Side-chain changes in a helical minibinder against a PTS EIIB domain

The target is a PTS EIIB type-2 domain-containing protein from Bacillaceae.

Target sequence: MKRIAIVCSSGLGTSLMLRIHLEHILKEWNIQANVMNIDKSSITSEFVELIIGAKQIVDSIEMNRDMELIGLEDIVDKQYLRSRLEHSTTIQQWLQLK

The site is mostly helical. It runs from target L12 and G13, across the nonpolar L16, M17 and I20, to the polar E23, H24 and K27, with R19 and K78 nearby. The binder has 79 residues and meets the site mainly through its second and third helices.

Starting binder: MDVERFRRRMLREADRIARRYRFLRSEARMLRALVLAIVEIASPLETEEEVEARIRSYMAEYTRQARRAARRRARAAHQ

The predicted pose of the binder on its target:
């Protein structure tokens, strides 16, 4: 099963907005994935293929994991999110882009 | 479906929730923003019932977050 983790931000509702946009984009691309919100401290106990969240939080995560990391400078902009996802190795593999 | 009428109905629901739980102005604004985002991205292939269920799920989770924040403020105010 494909798994994506959103690393929680401090803003009330901000992680929910990111999740709304992410799930919409995944649906547009016909990707079925489990999207979950996790704390940074829980990352070591969860295996996911892709971690996405605020750049400041994501940049503090170790680079030696088998997971792809996407740090967003703008969490609420859907078109920016789409652009970052289009260049994701993980997403490209799931789409089998031509 | 009539998207304009549906949007107004869901926003009225968000406003009712904000009044019921006495949301801060910023909290009410965010709840409306979440509702609008879901309506904006809804597919023509989805039924009104499917979209409404998703909206209500997000409103419920957001409300739980806002109520926890309100309880923390109330405790801090009594110190």
């Amino acid at each position: 099963m494909k798994r994506i983790a959103i690393v929680c931000s401090s803003g009330l509702g901000t992680s929910l907005m990111l999740r709304i946009h992410l799930e919409h984009i995944l649906k547009e691309w016909n990707i079925q994935a489990n999207v979950m919100n996790i704390d940074k401290s829980s990352i070591t106990s969860e295996f996911v293929e892709l971690i996405i969240g605020a750049k400041q939080i994501v940049d503090s995560i170790e680079m030696n994991r088998d997971m792809e990391l996407i740090g967003l400078e703008d969490i609420v902009d859907k078109q920016y999110l789409r652009s970052r996802l289009e260049h994701s190795t993980t997403i490209q593999q799931w789409l089998q882009l031509k | 479906m009539d998207v304009e009428r549906f949007r107004r109905r869901m926003l009225r629901e968000a406003d009712r929730i904000a009044r019921r739980y006495r949301f801060l102005r910023s909290e009410a604004r965010m709840l409306r923003a979440l509702v609008l985002a879901i309506v904006e991205i809804a597919s023509p292939l989805e039924t009104e019932e499917e979209v409404e269920a998703r909206i209500r799920s997000y409103m419920a989770e957001y409300t739980r977050q806002a109520r926890r924040a309100a309880r923390r403020r109330a405790r801090a105010a009594h110190q």

All structures and outcomes here come from computation, and none reflects a measured affinity. Each mutant is made from, and compared with, the working design, meaning the best one up to that point.

1. I38Y changes a residue of binder helix 2 that rests against target I20. The mutant underperforms in silico by a wide margin and is dropped. No reliable bound arrangement emerges, possibly because a tyrosine ring and its hydroxyl cannot fit the nonpolar space that isoleucine fills.

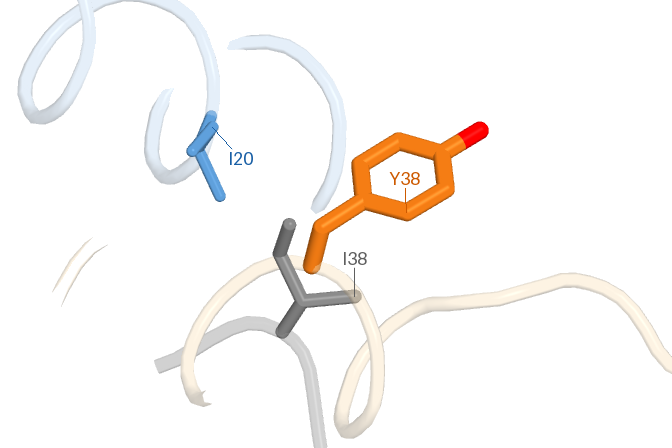
Binder change I38Y beside target I20, with the old side chain in gray, the new one in orange and target residues in blue. Throughout, dashed lines are the polar contacts of just the one model drawn; the text follows the consensus of the predictions, so the two can differ.

2. A66Q lengthens a helix 3 residue that only grazes target L12. The change is computed to be neutral and is not kept. Glutamine makes no more contact than alanine, while binder E27 and Y62 lose their contacts with target L12, apparently at little cost.

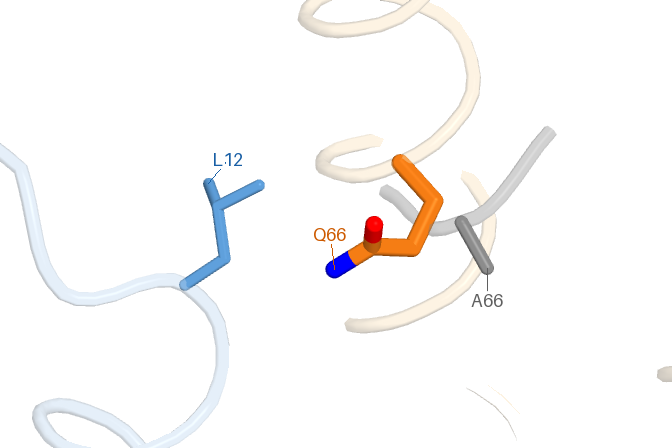
Binder change A66Q near target L12.

3. A66I puts a branched, nonpolar side chain at the same spot near target L12. The mutant performs on a par with the starting design, which stays in place. Isoleucine does pack against target L12, but binder E27 no longer does, so one peripheral contact may simply replace another.

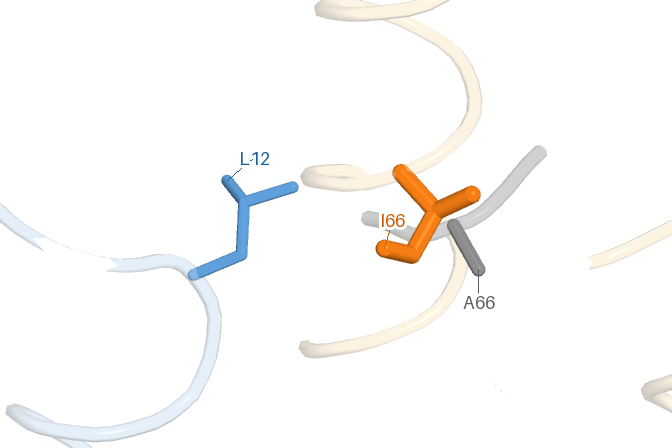
Binder change A66I near target L12.

4. E61M+Q65M+A66V alters helix 3, where E61 lies against target L16, Q65 brushes target L12, G13 and L16, and A66 brushes target L12. The mutant outperforms in silico and becomes the working design. Binder M61 keeps the contact with target L16, M65 packs against target L12 and L16, and V66 remains marginal. Binder Y58 also gains a contact with target R19. Flexible, nonpolar methionines plausibly suit the two leucines, but no single change can be credited.

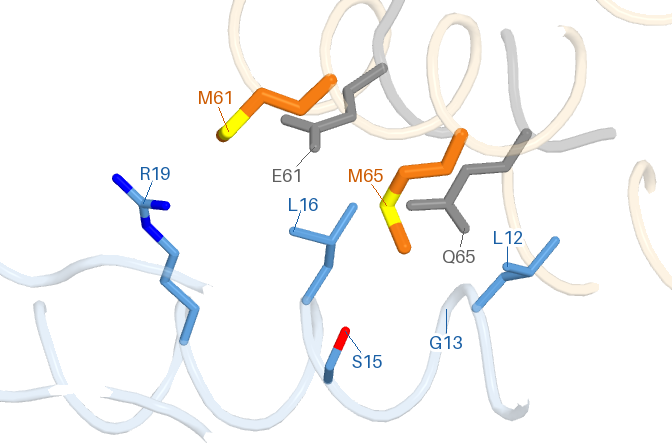
Binder changes Q65M and E61M with target L12, G13, S15, L16 and R19.

5. M30Q+Y58Q+A69R changes three binder positions. M30 covers target G13, and A69 lightly touches target L12. Y58 lies against target L16, R19 and I20 and hydrogen bonds to target E23. The combination is computed to be strongly unfavorable and is discarded. The complex cannot be modelled with confidence. Losing the widely connected tyrosine ring is a likely cause, although the other two changes may contribute.

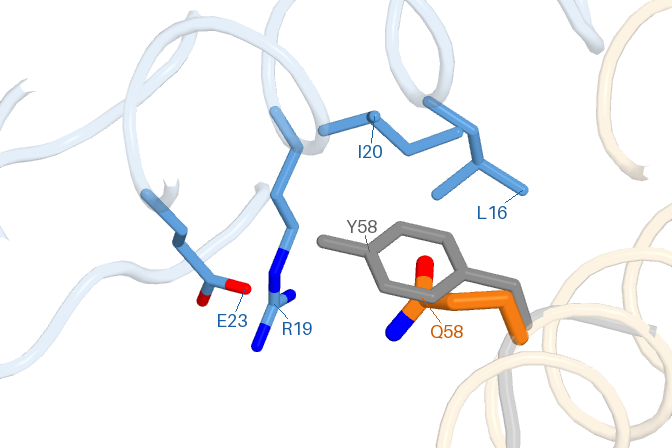
Binder change Y58Q, overlaid on the working design's pose, with target L16, R19, I20 and E23.

6. M61W enlarges a helix 3 residue that contacts target L16. In silico the mutant falls far below the working design, and methionine stays. No dependable pose is found. A rigid indole may be too bulky for a place that accepts the flexible chains of methionine and glutamate.

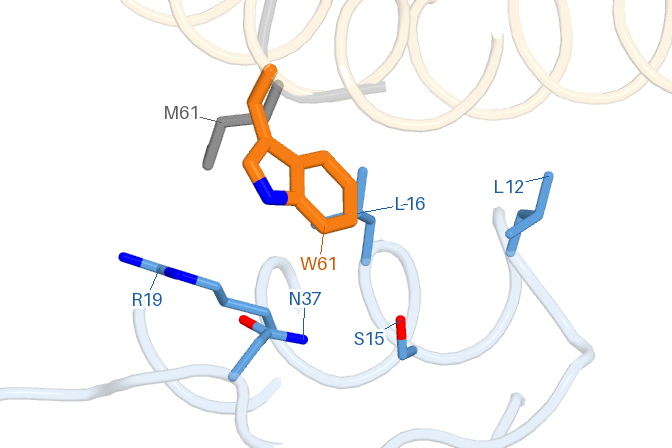
Binder change M61W, overlaid on the working design's pose, with target L12, S15, L16, R19 and N37.

7. I41L shifts the branch point of a helix 2 side chain that touches target H24 and K78. The change is computed to be favorable and is carried forward. Leucine keeps both contacts, and its backbone now forms a hydrogen bond with target H24. Moving the branch away from the main chain may let the histidine approach more closely.

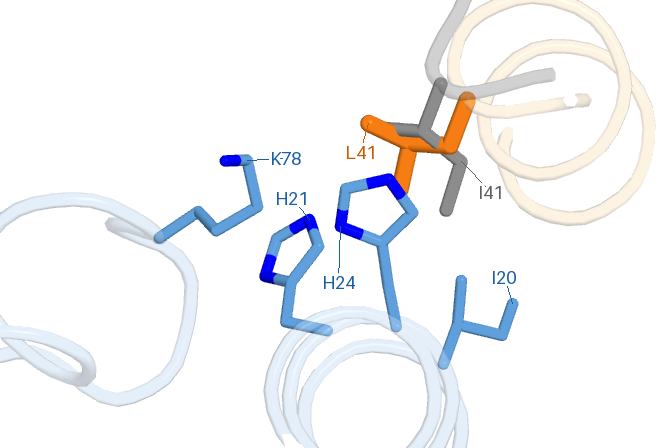
Binder change I41L with target I20, H21, H24 and K78.

8. L41R+R54E+Y58K places charges at three binder positions. L41 contacts target H24 and K78, R54 lies near the like-charged target K27, and Y58 spans target L16, R19, I20 and E23. The mutant underperforms heavily in silico and is set aside. Binder K58 forms a salt bridge with target E23 and still touches target I20, but it loses target L16 and sits near the positive target R19. Binder R41 loses the backbone hydrogen bond and approaches target K27, while binder E54 approaches target E23. Each new charge thus has a like-charged neighbor, which, together with the lost packing, probably outweighs the salt bridge.

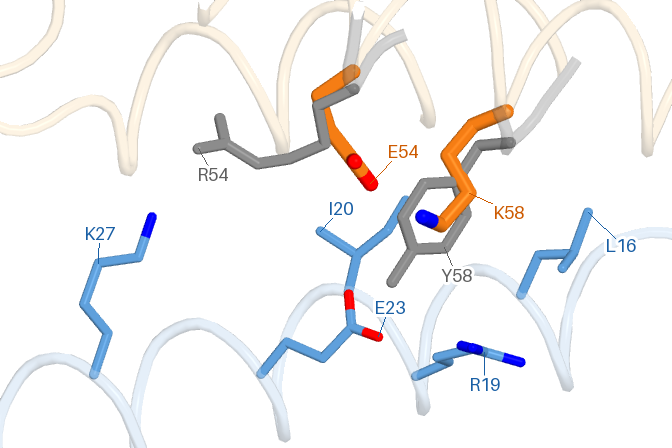
Binder changes Y58K and R54E with target L16, R19, I20, E23 and K27.

9. L34V shortens a helix 2 residue that sits against target L16, M17 and I20. The change is computed to be unfavorable, so leucine is retained. Valine no longer reaches target M17, and binder M65 loses its contact with target L16. This nonpolar patch appears to need the longer side chain.

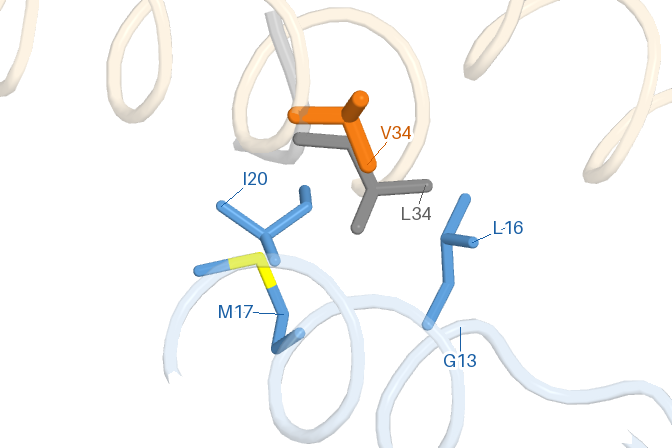
Binder change L34V with target G13, L16, M17 and I20.

10. Y62F removes the hydroxyl from a helix 3 ring that covers target L12, G13 and L16. The computed outcome is essentially unchanged, and the working design keeps tyrosine. Phenylalanine holds on to target G13 and L16 but loses L12, suggesting that the hydroxyl and that outer contact add little.

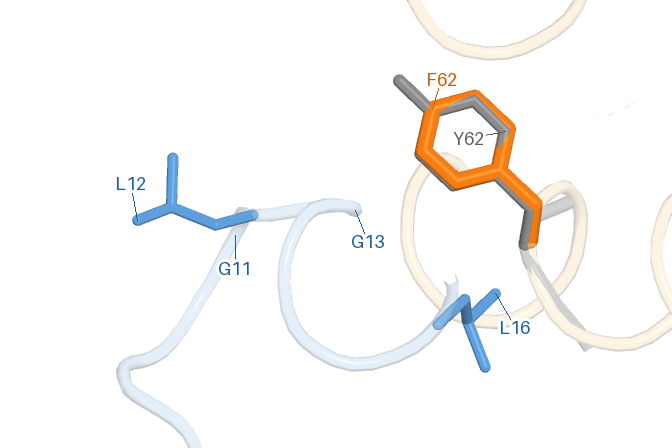
Binder change Y62F with target G11, L12, G13 and L16.

11. L41R+M61D+M65V replaces binder L41, which contacts target H24 and K78, M61, which touches target L16 and R19, and M65, which touches target L16. This mutant is computed to be highly unfavorable and is not adopted. It yields no trustworthy complex. Arginine may be repelled by the nearby target lysines, and the shorter aspartate and valine may leave target L16 poorly covered, but these effects cannot be separated.

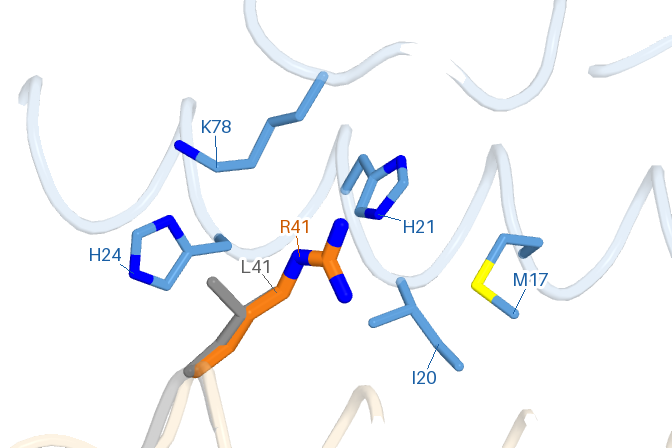
Binder change L41R, overlaid on the working design's pose, with target M17, I20, H21, H24 and K78.

12. A42F adds an aromatic ring on helix 2, where alanine has no consistent contact with the target. The mutant outperforms the working design in silico and replaces it. Phenylalanine packs against target E23 and H24. Around it, binder L45 and E46 gain packing against target K27, and binder R54 forms a salt bridge with target E23. The ring seems to fill unused space and draw this end of the interface together.

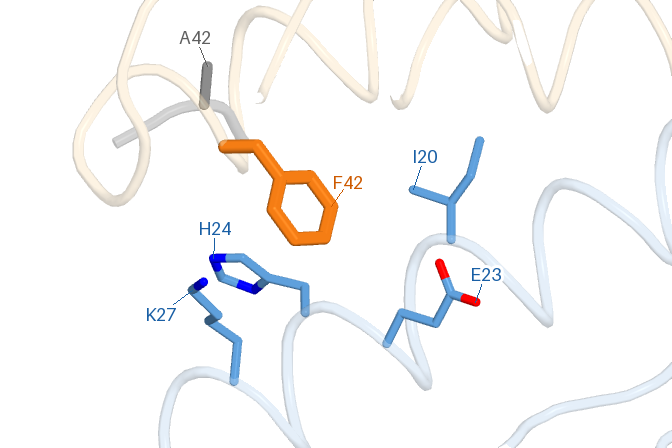
Binder change A42F with target I20, E23, H24 and K27.

13. F42L+L45R+Y62F alters binder F42, which lies on target E23 and H24, the loop residue L45, which touches target K27, and Y62, which covers target L12, G13 and L16. The mutant underperforms in silico and is not carried forward. Neither binder L42 nor R45 keeps a consistent target contact. Binder E46 stops packing against target K27, and binder R54 and Y58 lose their salt bridge and packing, respectively, with target E23. Binder F62 keeps all three contacts, and binder E27 regains target L12. Since Y62F alone was neutral earlier, the other two changes are the likelier cause.

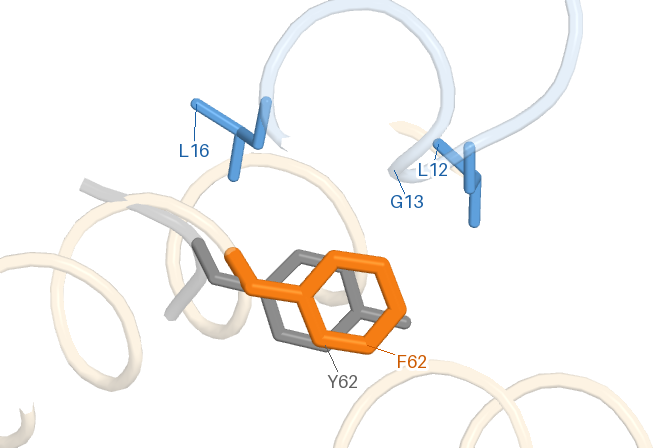
Binder change Y62F with target L12, G13 and L16.

14. M30E+M61E+M65E turns three binder methionines into glutamates. M30 touches target G13, M61 touches target L16 and R19, and M65 touches target L12 and L16. In silico the mutant is about level with the working design, and the methionines remain. Binder E30 still meets target G13, and binder E61 keeps target L16 while forming a salt bridge with target R19. Binder E65 retains only target L12. Binder Y58 loses its hydrogen bond to the backbone of target R19, and binder Y62 loses target G13. The salt bridge may offset these losses, and methionine does not appear essential at these positions.

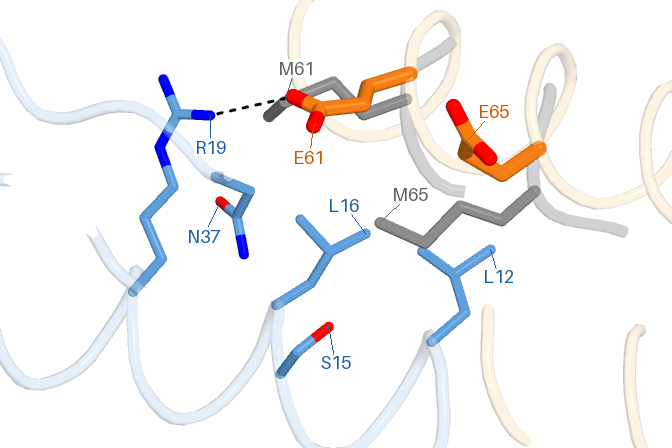
Binder changes M61E and M65E with target L12, S15, L16, R19 and N37.

15. Y58W enlarges the helix 3 ring that packs against target L16, R19, I20 and E23. The tyrosine also hydrogen bonds to target E23 and to the backbone of target R19 and I20. The change is computed to be very unfavorable and is rejected. Tryptophan keeps the packing and the bond to target E23 but loses both backbone bonds, and binder L34 and A37 lose target M17. The larger ring probably displaces helix 2 while failing to replace the tyrosine hydroxyl.

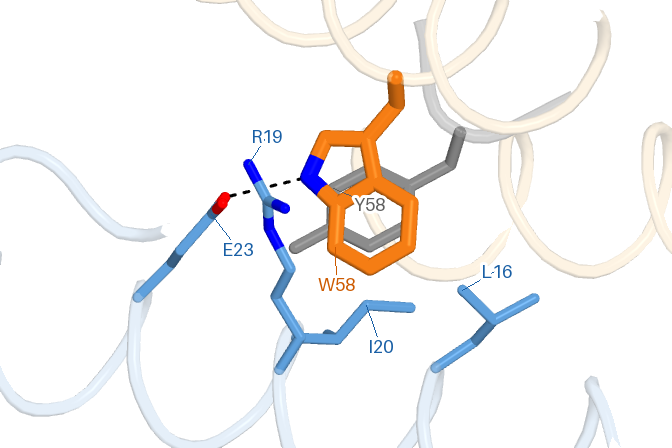
Binder change Y58W with target L16, R19, I20 and E23.

16. F42W enlarges the helix 2 ring that rests on target E23 and H24. The mutant underperforms in silico, and phenylalanine stays. Tryptophan makes no lasting target contact, binder L45 loses target K27, and binder Y58 loses its bonds to the backbone of target R19 and I20. The space seems to fit phenylalanine, with alanine too small to reach and tryptophan too large to settle.

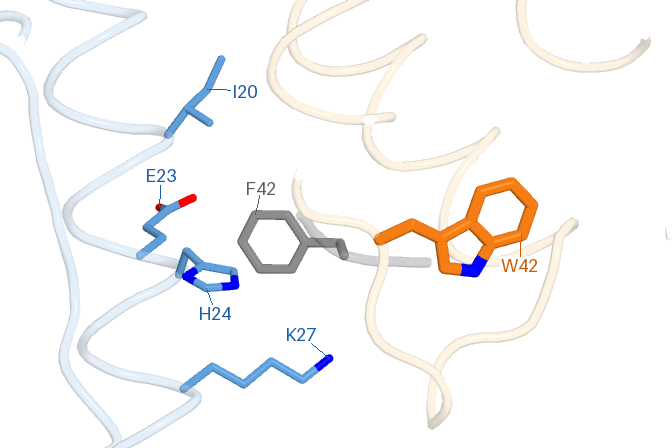
Binder change F42W with target I20, E23, H24 and K27.

The best design overall is the mutant from paragraph 12, which carries I41L+A42F+E61M+Q65M+A66V. It far outperforms the starting design in silico, and its interface is predicted with confidence.

Final binder: MDVERFRRRMLREADRIARRYRFLRSEARMLRALVLAIVELFSPLETEEEVEARIRSYMAMYTRMVRRAARRRARAAHQ

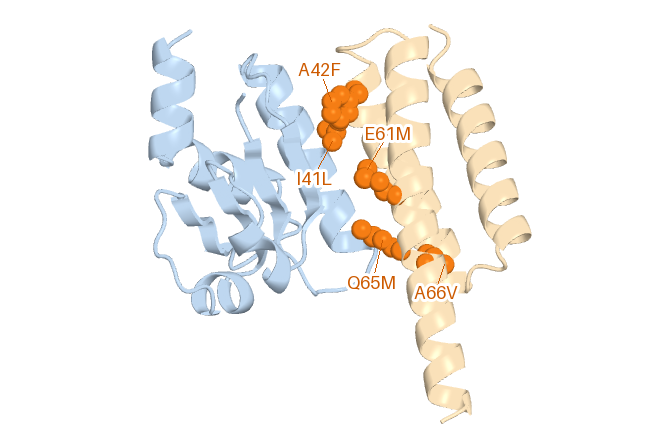
The final complex, with the target in pale blue, the binder in pale orange and side chains that differ from the start as orange spheres.

For this target, the predictions favor a closely fitted nonpolar core, with binder L34, A37 and I38 over target L16, M17 and I20. Beside it they favor tyrosine at binder position 58, which both packs and hydrogen bonds. Toward target E23, H24 and K27, they favor leucine at binder position 41 and phenylalanine at 42, supported by binder L45 and by salt bridges from binder E46 and R54. The end near target L12 and G13 is more tolerant. Binder position 62 accepts tyrosine or phenylalanine, 66 accepts varied side chains, and 30, 61 and 65 accept methionines or, as a set, glutamates.

The predictions disfavor oversized rings at binder positions 38, 42, 58 and 61, and shortening L34. They also disfavor combinations that remove the ring at 58 or place charges beside like charges on the target.